The starting design is a 126-residue nanobody modelled against a largely helical surface of a bacterial MmcQ/YjbR family DNA-binding protein. All structures and binding outcomes here are computed predictions, not laboratory measurements.

Target sequence: MTTREEALAYCLTFPNVYQDAPFHDDNWQLARYKKNKKTFALVYERGGSIWVNVKVAPEWRDFWRQTYEAVIPGWHQNKEHWNTIILDGSVPENDIKRMIAESYDLIVGKAARKTVRKTKKIVQD

Starting nanobody: EVQLVESGGGVVQPGGSLRLSCAASGFAFGYLPMYWYRQAAGIERELIASIFSVGLTLYVDSVKGRFTISRDNSENTMYLQMNSLRAEDTGLYYCAKIEYDDDDDDDDNDKYYYVWGQGTLVTVSS

Co-folded model of the target and the binder:
Amino acid sequence: MTTREEALAYCLTFPNVYQDAPFHDDNWQLARYKKNKKTFALVYERGGSIWVNVKVAPEWRDFWRQTYEAVIPGWHQNKEHWNTIILDGSVPENDIKRMIAESYDLIVGKAARKTVRKTKKIVQD
Amino acid sequence: EVQLVESGGGVVQPGGSLRLSCAASGFAFGYLPMYWYRQAAGIERELIASIFSVGLTLYVDSVKGRFTISRDNSENTMYLQMNSLRAEDTGLYYCAKIEYDDDDDDDDNDKYYYVWGQGTLVTVSS
């Protein structure tokens, strides 16, 4: 997986997702979850390669950064919760898919928790 | 209330097998990544395996090929099949999920913490 089209095609296989370019910049293409409009993948070109920003659990964050030179702290993102994958051919496709899948799952889980917490907050007030 | 309950730990000889279970309640189990951790005496908890909503799995090198993580979404249960057990696999085994705070709409400043079970003890001794 090395192209923008390949990365976006995989992102769009997930349920209830859409592609968006909210920065009025054709370079930045976002894969987003419909129910909360949160982004789980940002796909863009930088330095002659396609870069993908993904949300990640902290322990896998460091695992990926240590495993691949092409996995770096999230570019223009919170570096505690985001990694950037440089799609230069050095990261195996299945590992790219794992990182995108975790990011999607974390974003979906956040939406479900927000609904429960909003209900609790109303009851407490 | 989110709750995680581990079971299936025990005493086994080297080369033996155990199957751990993590019973989950209080959240939409099938839509979240789930994690297995372990803790040996005097060491911090270490992540060993994850399973994602699409069935993709990830393992640390020390357990790859010996451990298999799985889930049954109809039973809200995650499993860890441990084969070819070694003395260094001895420890408390925890399942976990990530819990995010109540703050809305600020993905860059999310606060998080883990929800843990009580742990189940695995002892591998000759």

Residues are numbered sequentially along each chain, not by an antibody scheme. The binder's CDR1 and CDR2 loops lie along the target helix carrying R98, E102 and D105, while its framework residues Y37, L47 and V60 cover target E59 and W60. The long, acidic CDR3 reaches target K38, K55, K110, R113 and R117. Each variant is compared with the working design, the best so far.

The first design carries Y100E/D103Y in CDR3. Y100 rests against target L106 and R113, and D103 has no steady partner. Were the binder to take on both, the predicted result would be about the same binding, so the start is retained. E100 forms salt bridges with target K55 and R113, which may offset the lost packing, while Y103 remains free.

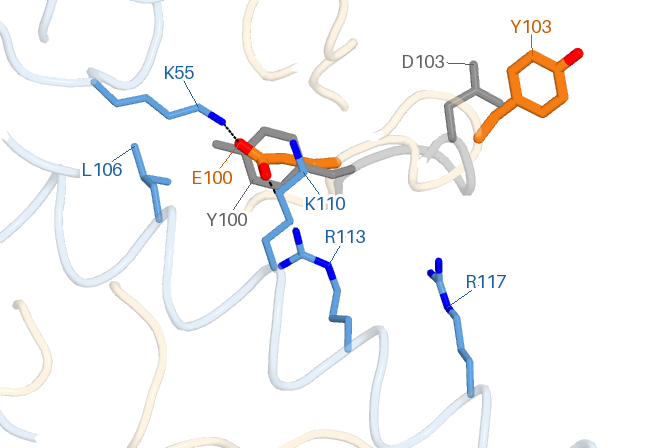
Y100E/D103Y near target K55, L106 and R113, with old side chains gray, new ones orange and target residues blue. Dashes in these pictures mark polar contacts in a single prediction; some don't hold up in repeat predictions, and the text doesn't count them.

P33A/V54N changes a CDR1 proline lying against target D105 and a CDR2 valine against target F14. Binding-wise, the variant is predicted to be greatly improved, and it becomes the working design. A33 adds a backbone hydrogen bond to target D105, and N54 hydrogen-bonds to target Y10, though some packing elsewhere is lost. Alanine has the backbone NH that proline lacks, and asparagine suits a tyrosine hydroxyl, so either mutation could be responsible.

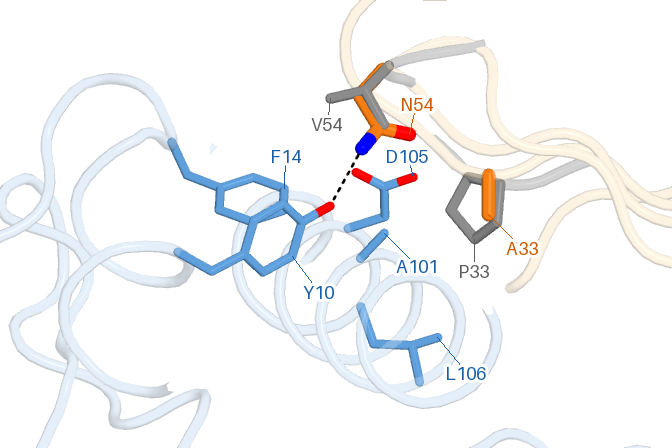
P33A/V54N with target Y10, F14 and D105.

F52R replaces a CDR2 ring that lies across target R98, A101 and E102. Modelling it suggests far poorer binding, and it is set aside. The variant has no reliable placement on the target. Arginine probably fits this patch less well than a flat ring, and it brings positive charge near target R98.

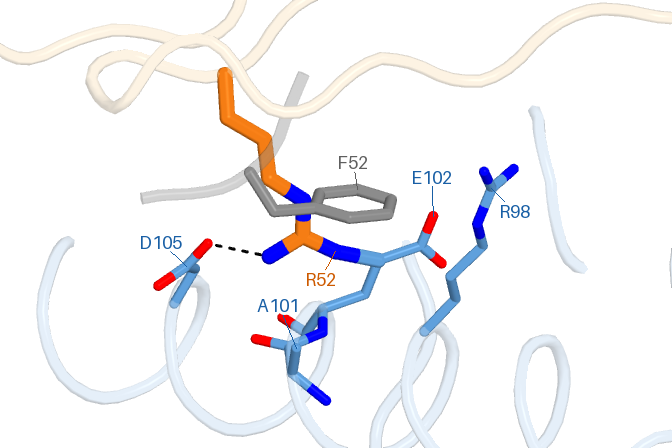
F52R with target R98, A101 and E102.

Next comes Y35F/Y59P. In CDR1, Y35 touches target A57 and hydrogen-bonds to target E102, while Y59 in CDR2 grazes target W60 and F63. Were the binder to adopt the pair, a large loss of binding would be expected. No dependable pose emerges. Phenylalanine lacks the hydrogen-bonding hydroxyl and proline may distort the backbone, but their effects cannot be separated.

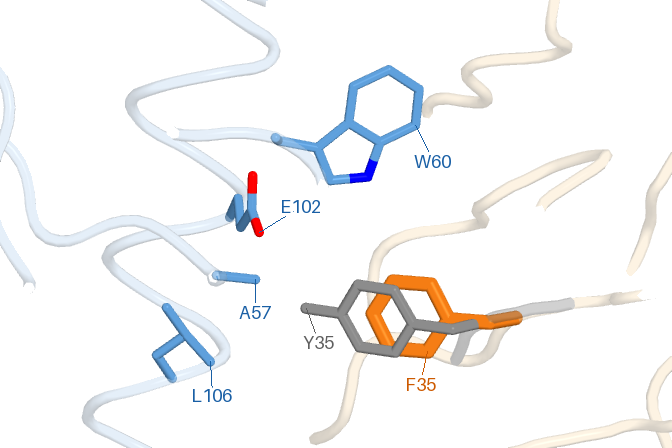
Y35F with target A57, W60 and E102.

Y35R/F52G alters two aromatic residues that both meet target E102, Y35 by hydrogen bonding and F52 by packing. In predicted binding, this variant is severely impaired, and its position on the target is uncertain. Removing both rings plausibly strips away much of the surface that fits the target helix.

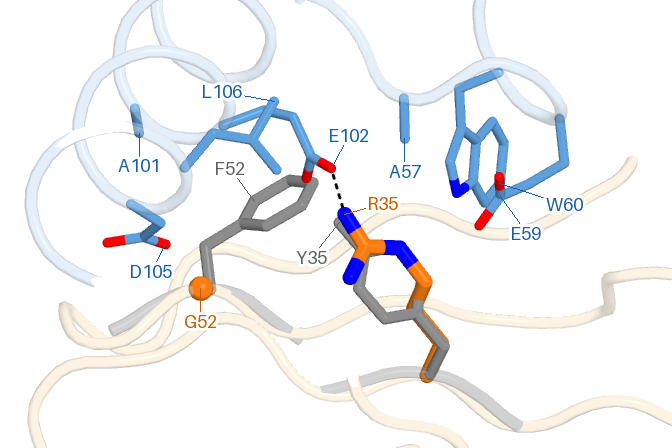
Y35R/F52G with target A57, A101 and E102.

Y31L/Y112L exchanges two tyrosines for leucines. Y31 in CDR1 only brushes target D105 and V108, whereas Y112 in CDR3 sits against target P58 and H81. The calculation suggests better binding, and both mutations enter the working design. The leucines keep the same partners, and binder D101 gains a salt bridge to target R117. Smaller side chains may let the loops settle differently, though the contacts do not single out either mutation.

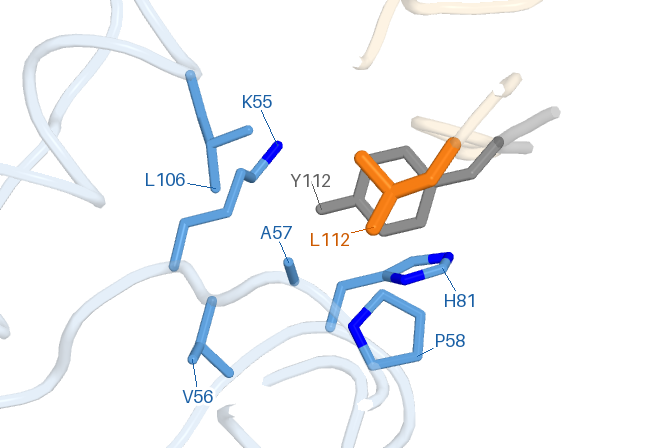
Y112L with target P58 and H81.

In S50P/Y100F, the CDR2 serine being replaced touches and hydrogen-bonds to target W60. Y100 now hydrogen-bonds to target K55, lies against target K55, L106 and K110, and bonds through its backbone to target R113. Were both changed, predicted binding would fall sharply. P50 and F100 still pack against the target, but the hydrogen bonds to its W60 and K55 vanish, and binder V60 loses touch with that tryptophan. Either missing hydroxyl, or strain from proline, could be the cause.

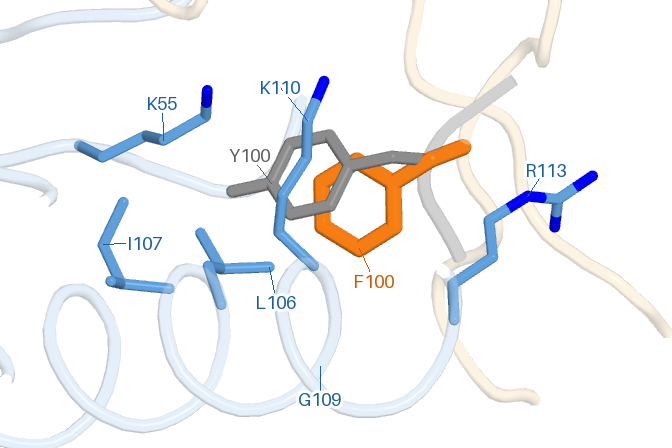
Y100F with target K55, L106, K110 and R113.

A33W/D105T changes the alanine nestled against target D105, along with the binder's own D105, a CDR3 residue with no steady contact. Binding-wise, the variant is computed to be much weaker. It finds no convincing pose. Tryptophan is probably too large for a site so near the helix, although it is not tested alone.

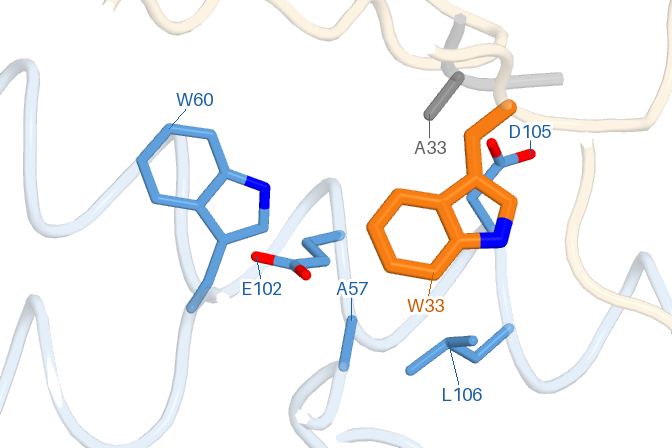
A33W with target E102, D105 and L106.

F52M/D101E alters the ring on target R98, A101 and E102, and the CDR3 aspartate paired with target R117. Modelling the pair points to far poorer binding. M52 keeps target A101 and E102 but loses R98, and E101 gives up the salt bridge, merely skimming target R113. Both swaps are chemically mild, so exact shape or reach may matter.

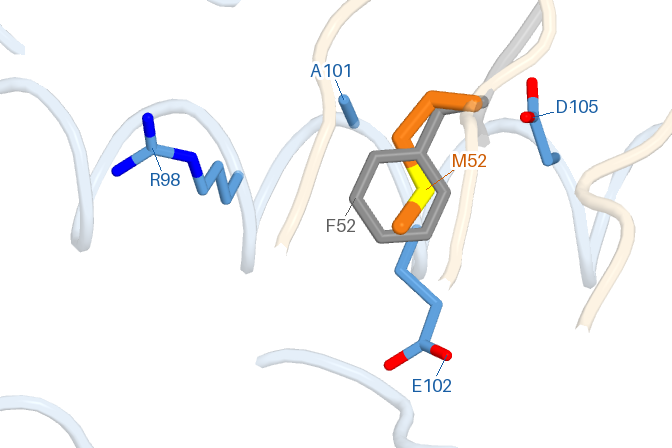
F52M with target R98, A101 and E102.

E99R reverses the charge of a CDR3 residue that forms a salt bridge with target R113. Were the binder to take it on, the predicted result would be better binding, so it joins the working design. R99 itself only grazes target G109. Its neighbor Y100 leaves target K110 and R113, meets target H81 and hydrogen-bonds to the backbone of target V56, while binder I98 loses target A57. The benefit may therefore come indirectly, through a rearranged loop.

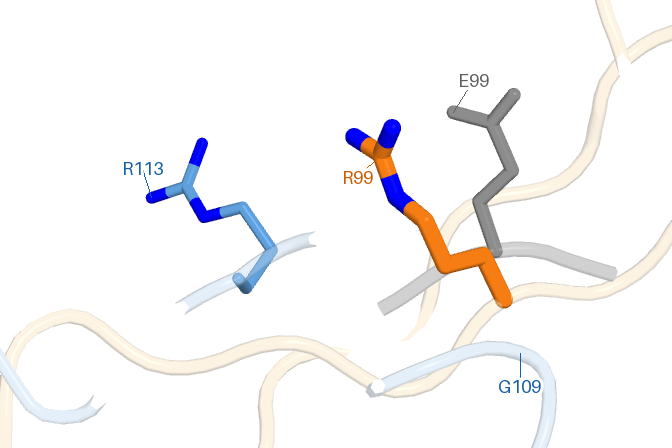
E99R with target G109 and R113.

L31M/N54F changes a leucine in light contact with target D105 and V108, and the asparagine bonded to target Y10. In modelled binding, the variant is heavily impaired, and it cannot be placed with confidence. Phenylalanine cannot make that hydrogen bond and is bulkier than asparagine or the earlier valine, a likely problem, though M31 may contribute.

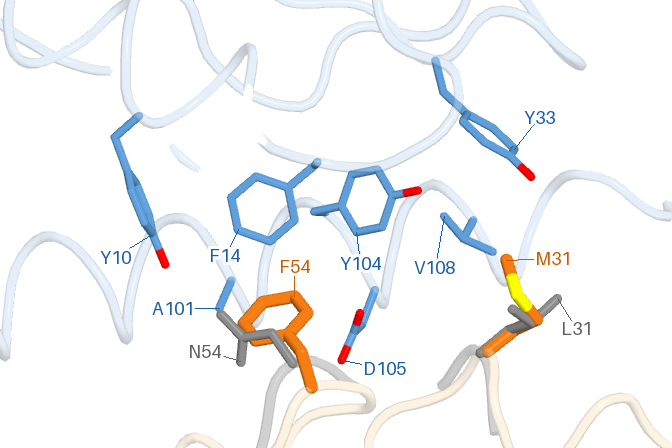
L31M/N54F laid onto the earlier design's pose, with target Y10, F14, D105 and V108.

F52N/L58D puts polar residues at two hydrophobic CDR2 positions. F52 covers target R98, A101 and E102, and L58 sits among target W60, W64 and R98. The computation suggests much weaker binding and yields no trustworthy pose. Burying a carboxylate beside tryptophans is probably costly, as is giving up the ring.

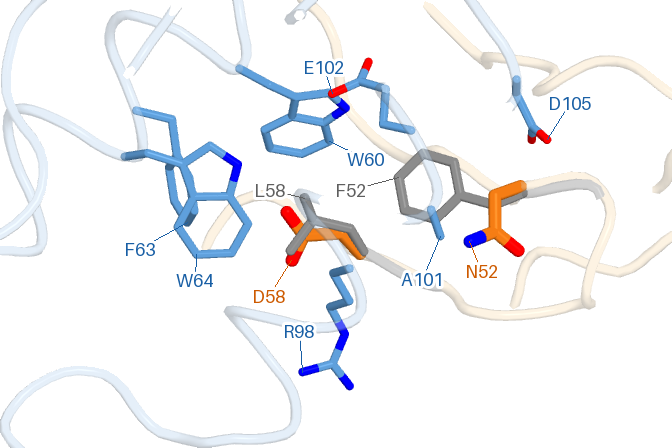
F52N/L58D laid onto the earlier design's pose, with target W60, W64, R98 and E102.

Y100A/D103S shortens two CDR3 side chains. Y100 contacts target K55, H81, L106 and the V56 backbone, while D103 hardly reaches target R113. With these mutations, a loss of binding is expected. A100 touches only target K110, and S103 has no steady partner. New hydrogen bonds from further along CDR3 to target N78 and H81 apparently do not compensate. Unlike the glutamate tried earlier, alanine offers no charge in exchange for the ring.

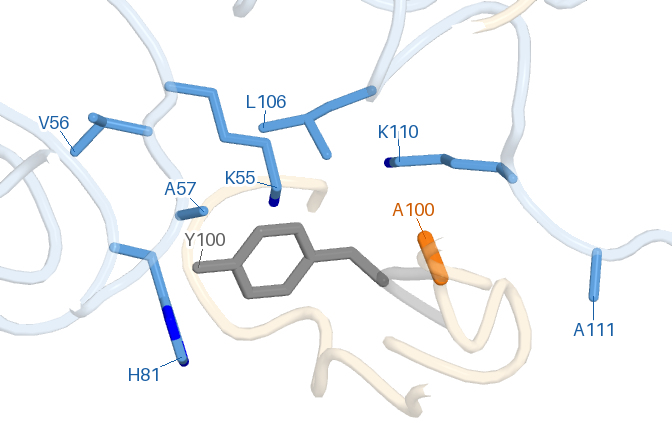
Y100A with target K55, V56, H81, L106 and K110.

D103E/D108A changes the aspartate skimming target R113 and another in CDR3 whose backbone bonds to target N78. Binding-wise, the variant is predicted to be essentially unchanged, and the working design stays. Neither new residue holds a steady contact, while binder D102 comes to rest on target R113. These two aspartates seem to contribute little.

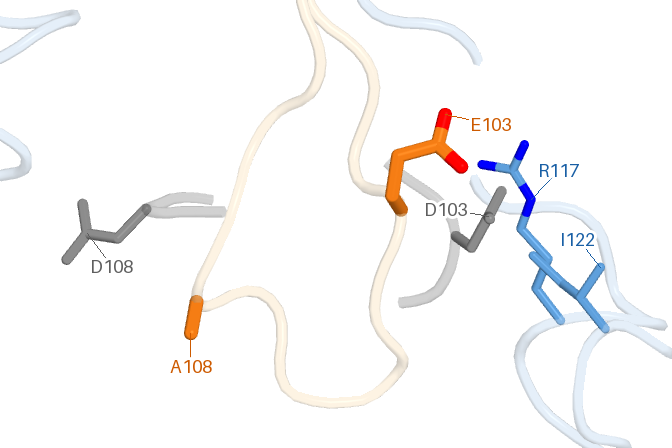
D103E/D108A with target R117 and I122, the old binder laid onto the new pose.

F52N/D108Q again changes the ring on the target helix, this time with the aspartate bonded to target N78. Modelling suggests far poorer binding, with no well-defined pose. Since position 108 tolerates alanine and F52R alone is damaging, suspicion falls mainly on F52N.

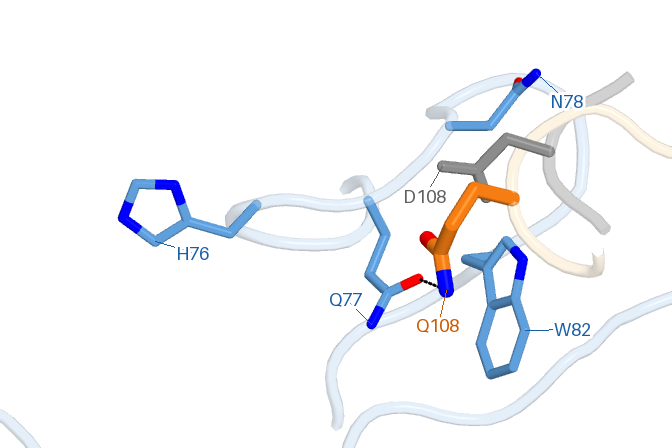
D108Q with target Q77, N78 and W82.

S50N enlarges the serine that hydrogen-bonds to target W60. Were the binder to carry it, the predicted result would be a large loss of binding. N50 still touches and bonds to that tryptophan, and binder Y100 even gains contacts. In CDR1, however, L32 loses target V108, A33 its hydrogen bond to target D105, and Y35 its contact with target A57. The extra bulk may nudge that loop out of place.

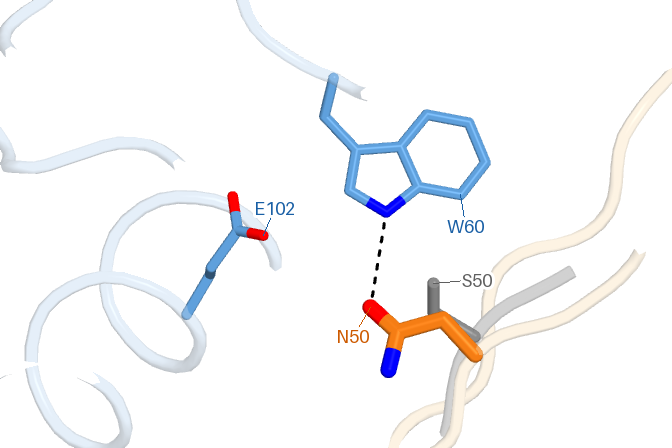
S50N with target W60 and E102.

L31Y/I98N restores tyrosine where leucine brushes target D105 and V108, and replaces a CDR3 isoleucine lying against target L106. In predicted binding, the variant is greatly impaired. Both positions keep their partners, but binder L32 and Y35 lose packing, and binder R99 comes close to the like charge of target R113. A polar amide probably suits the target leucine poorly, though reverting position 31 may also cost something.

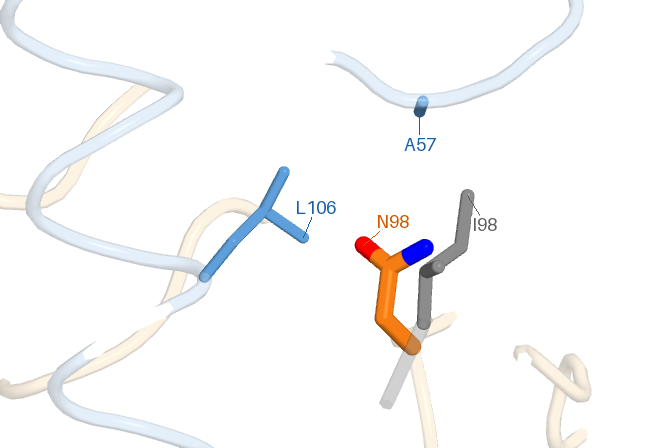
I98N with target A57 and L106.

The best design overall carries Y31L/P33A/V54N/E99R/Y112L. It is predicted to bind far better than the start, with a confidently modelled interface.

Final nanobody: EVQLVESGGGVVQPGGSLRLSCAASGFAFGLLAMYWYRQAAGIERELIASIFSNGLTLYVDSVKGRFTISRDNSENTMYLQMNSLRAEDTGLYYCAKIRYDDDDDDDDNDKLYYVWGQGTLVTVSS

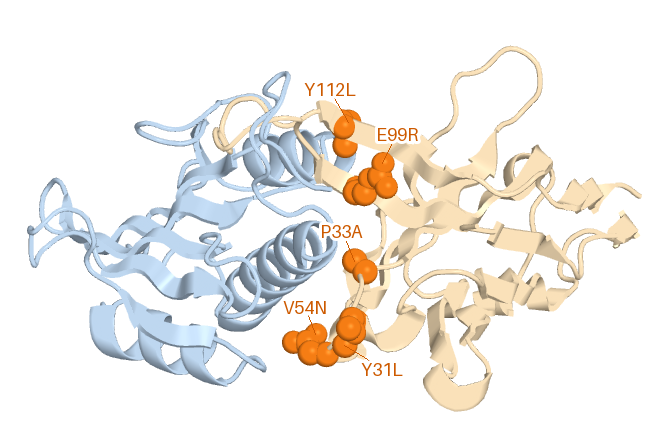
The whole final complex, with the target pale blue, the binder pale orange and side chains that differ from the start as orange spheres.

Against this target, the predictions favor a close fit of CDR1 and CDR2 to the R98 to D105 helix and nearby W60. Single mutations give the clearest support to a phenylalanine ring at binder position 52, a small serine at 50 and, in CDR3, arginine over glutamate at 99. Paired mutations point less directly to alanine at 33, hydrogen-bonding tyrosine at 35 and asparagine at 54, hydrophobic residues at 58 and 98, and leucines at 31 and 112. Position 100 appears to want a polar group that reaches target K55 or its surroundings, while 103 and 108 look more permissive. The predictions argue against adding bulk at 33, 50 or 54, introducing proline into CDR2, or making the hydrophobic contacts at 52, 58 and 98 polar.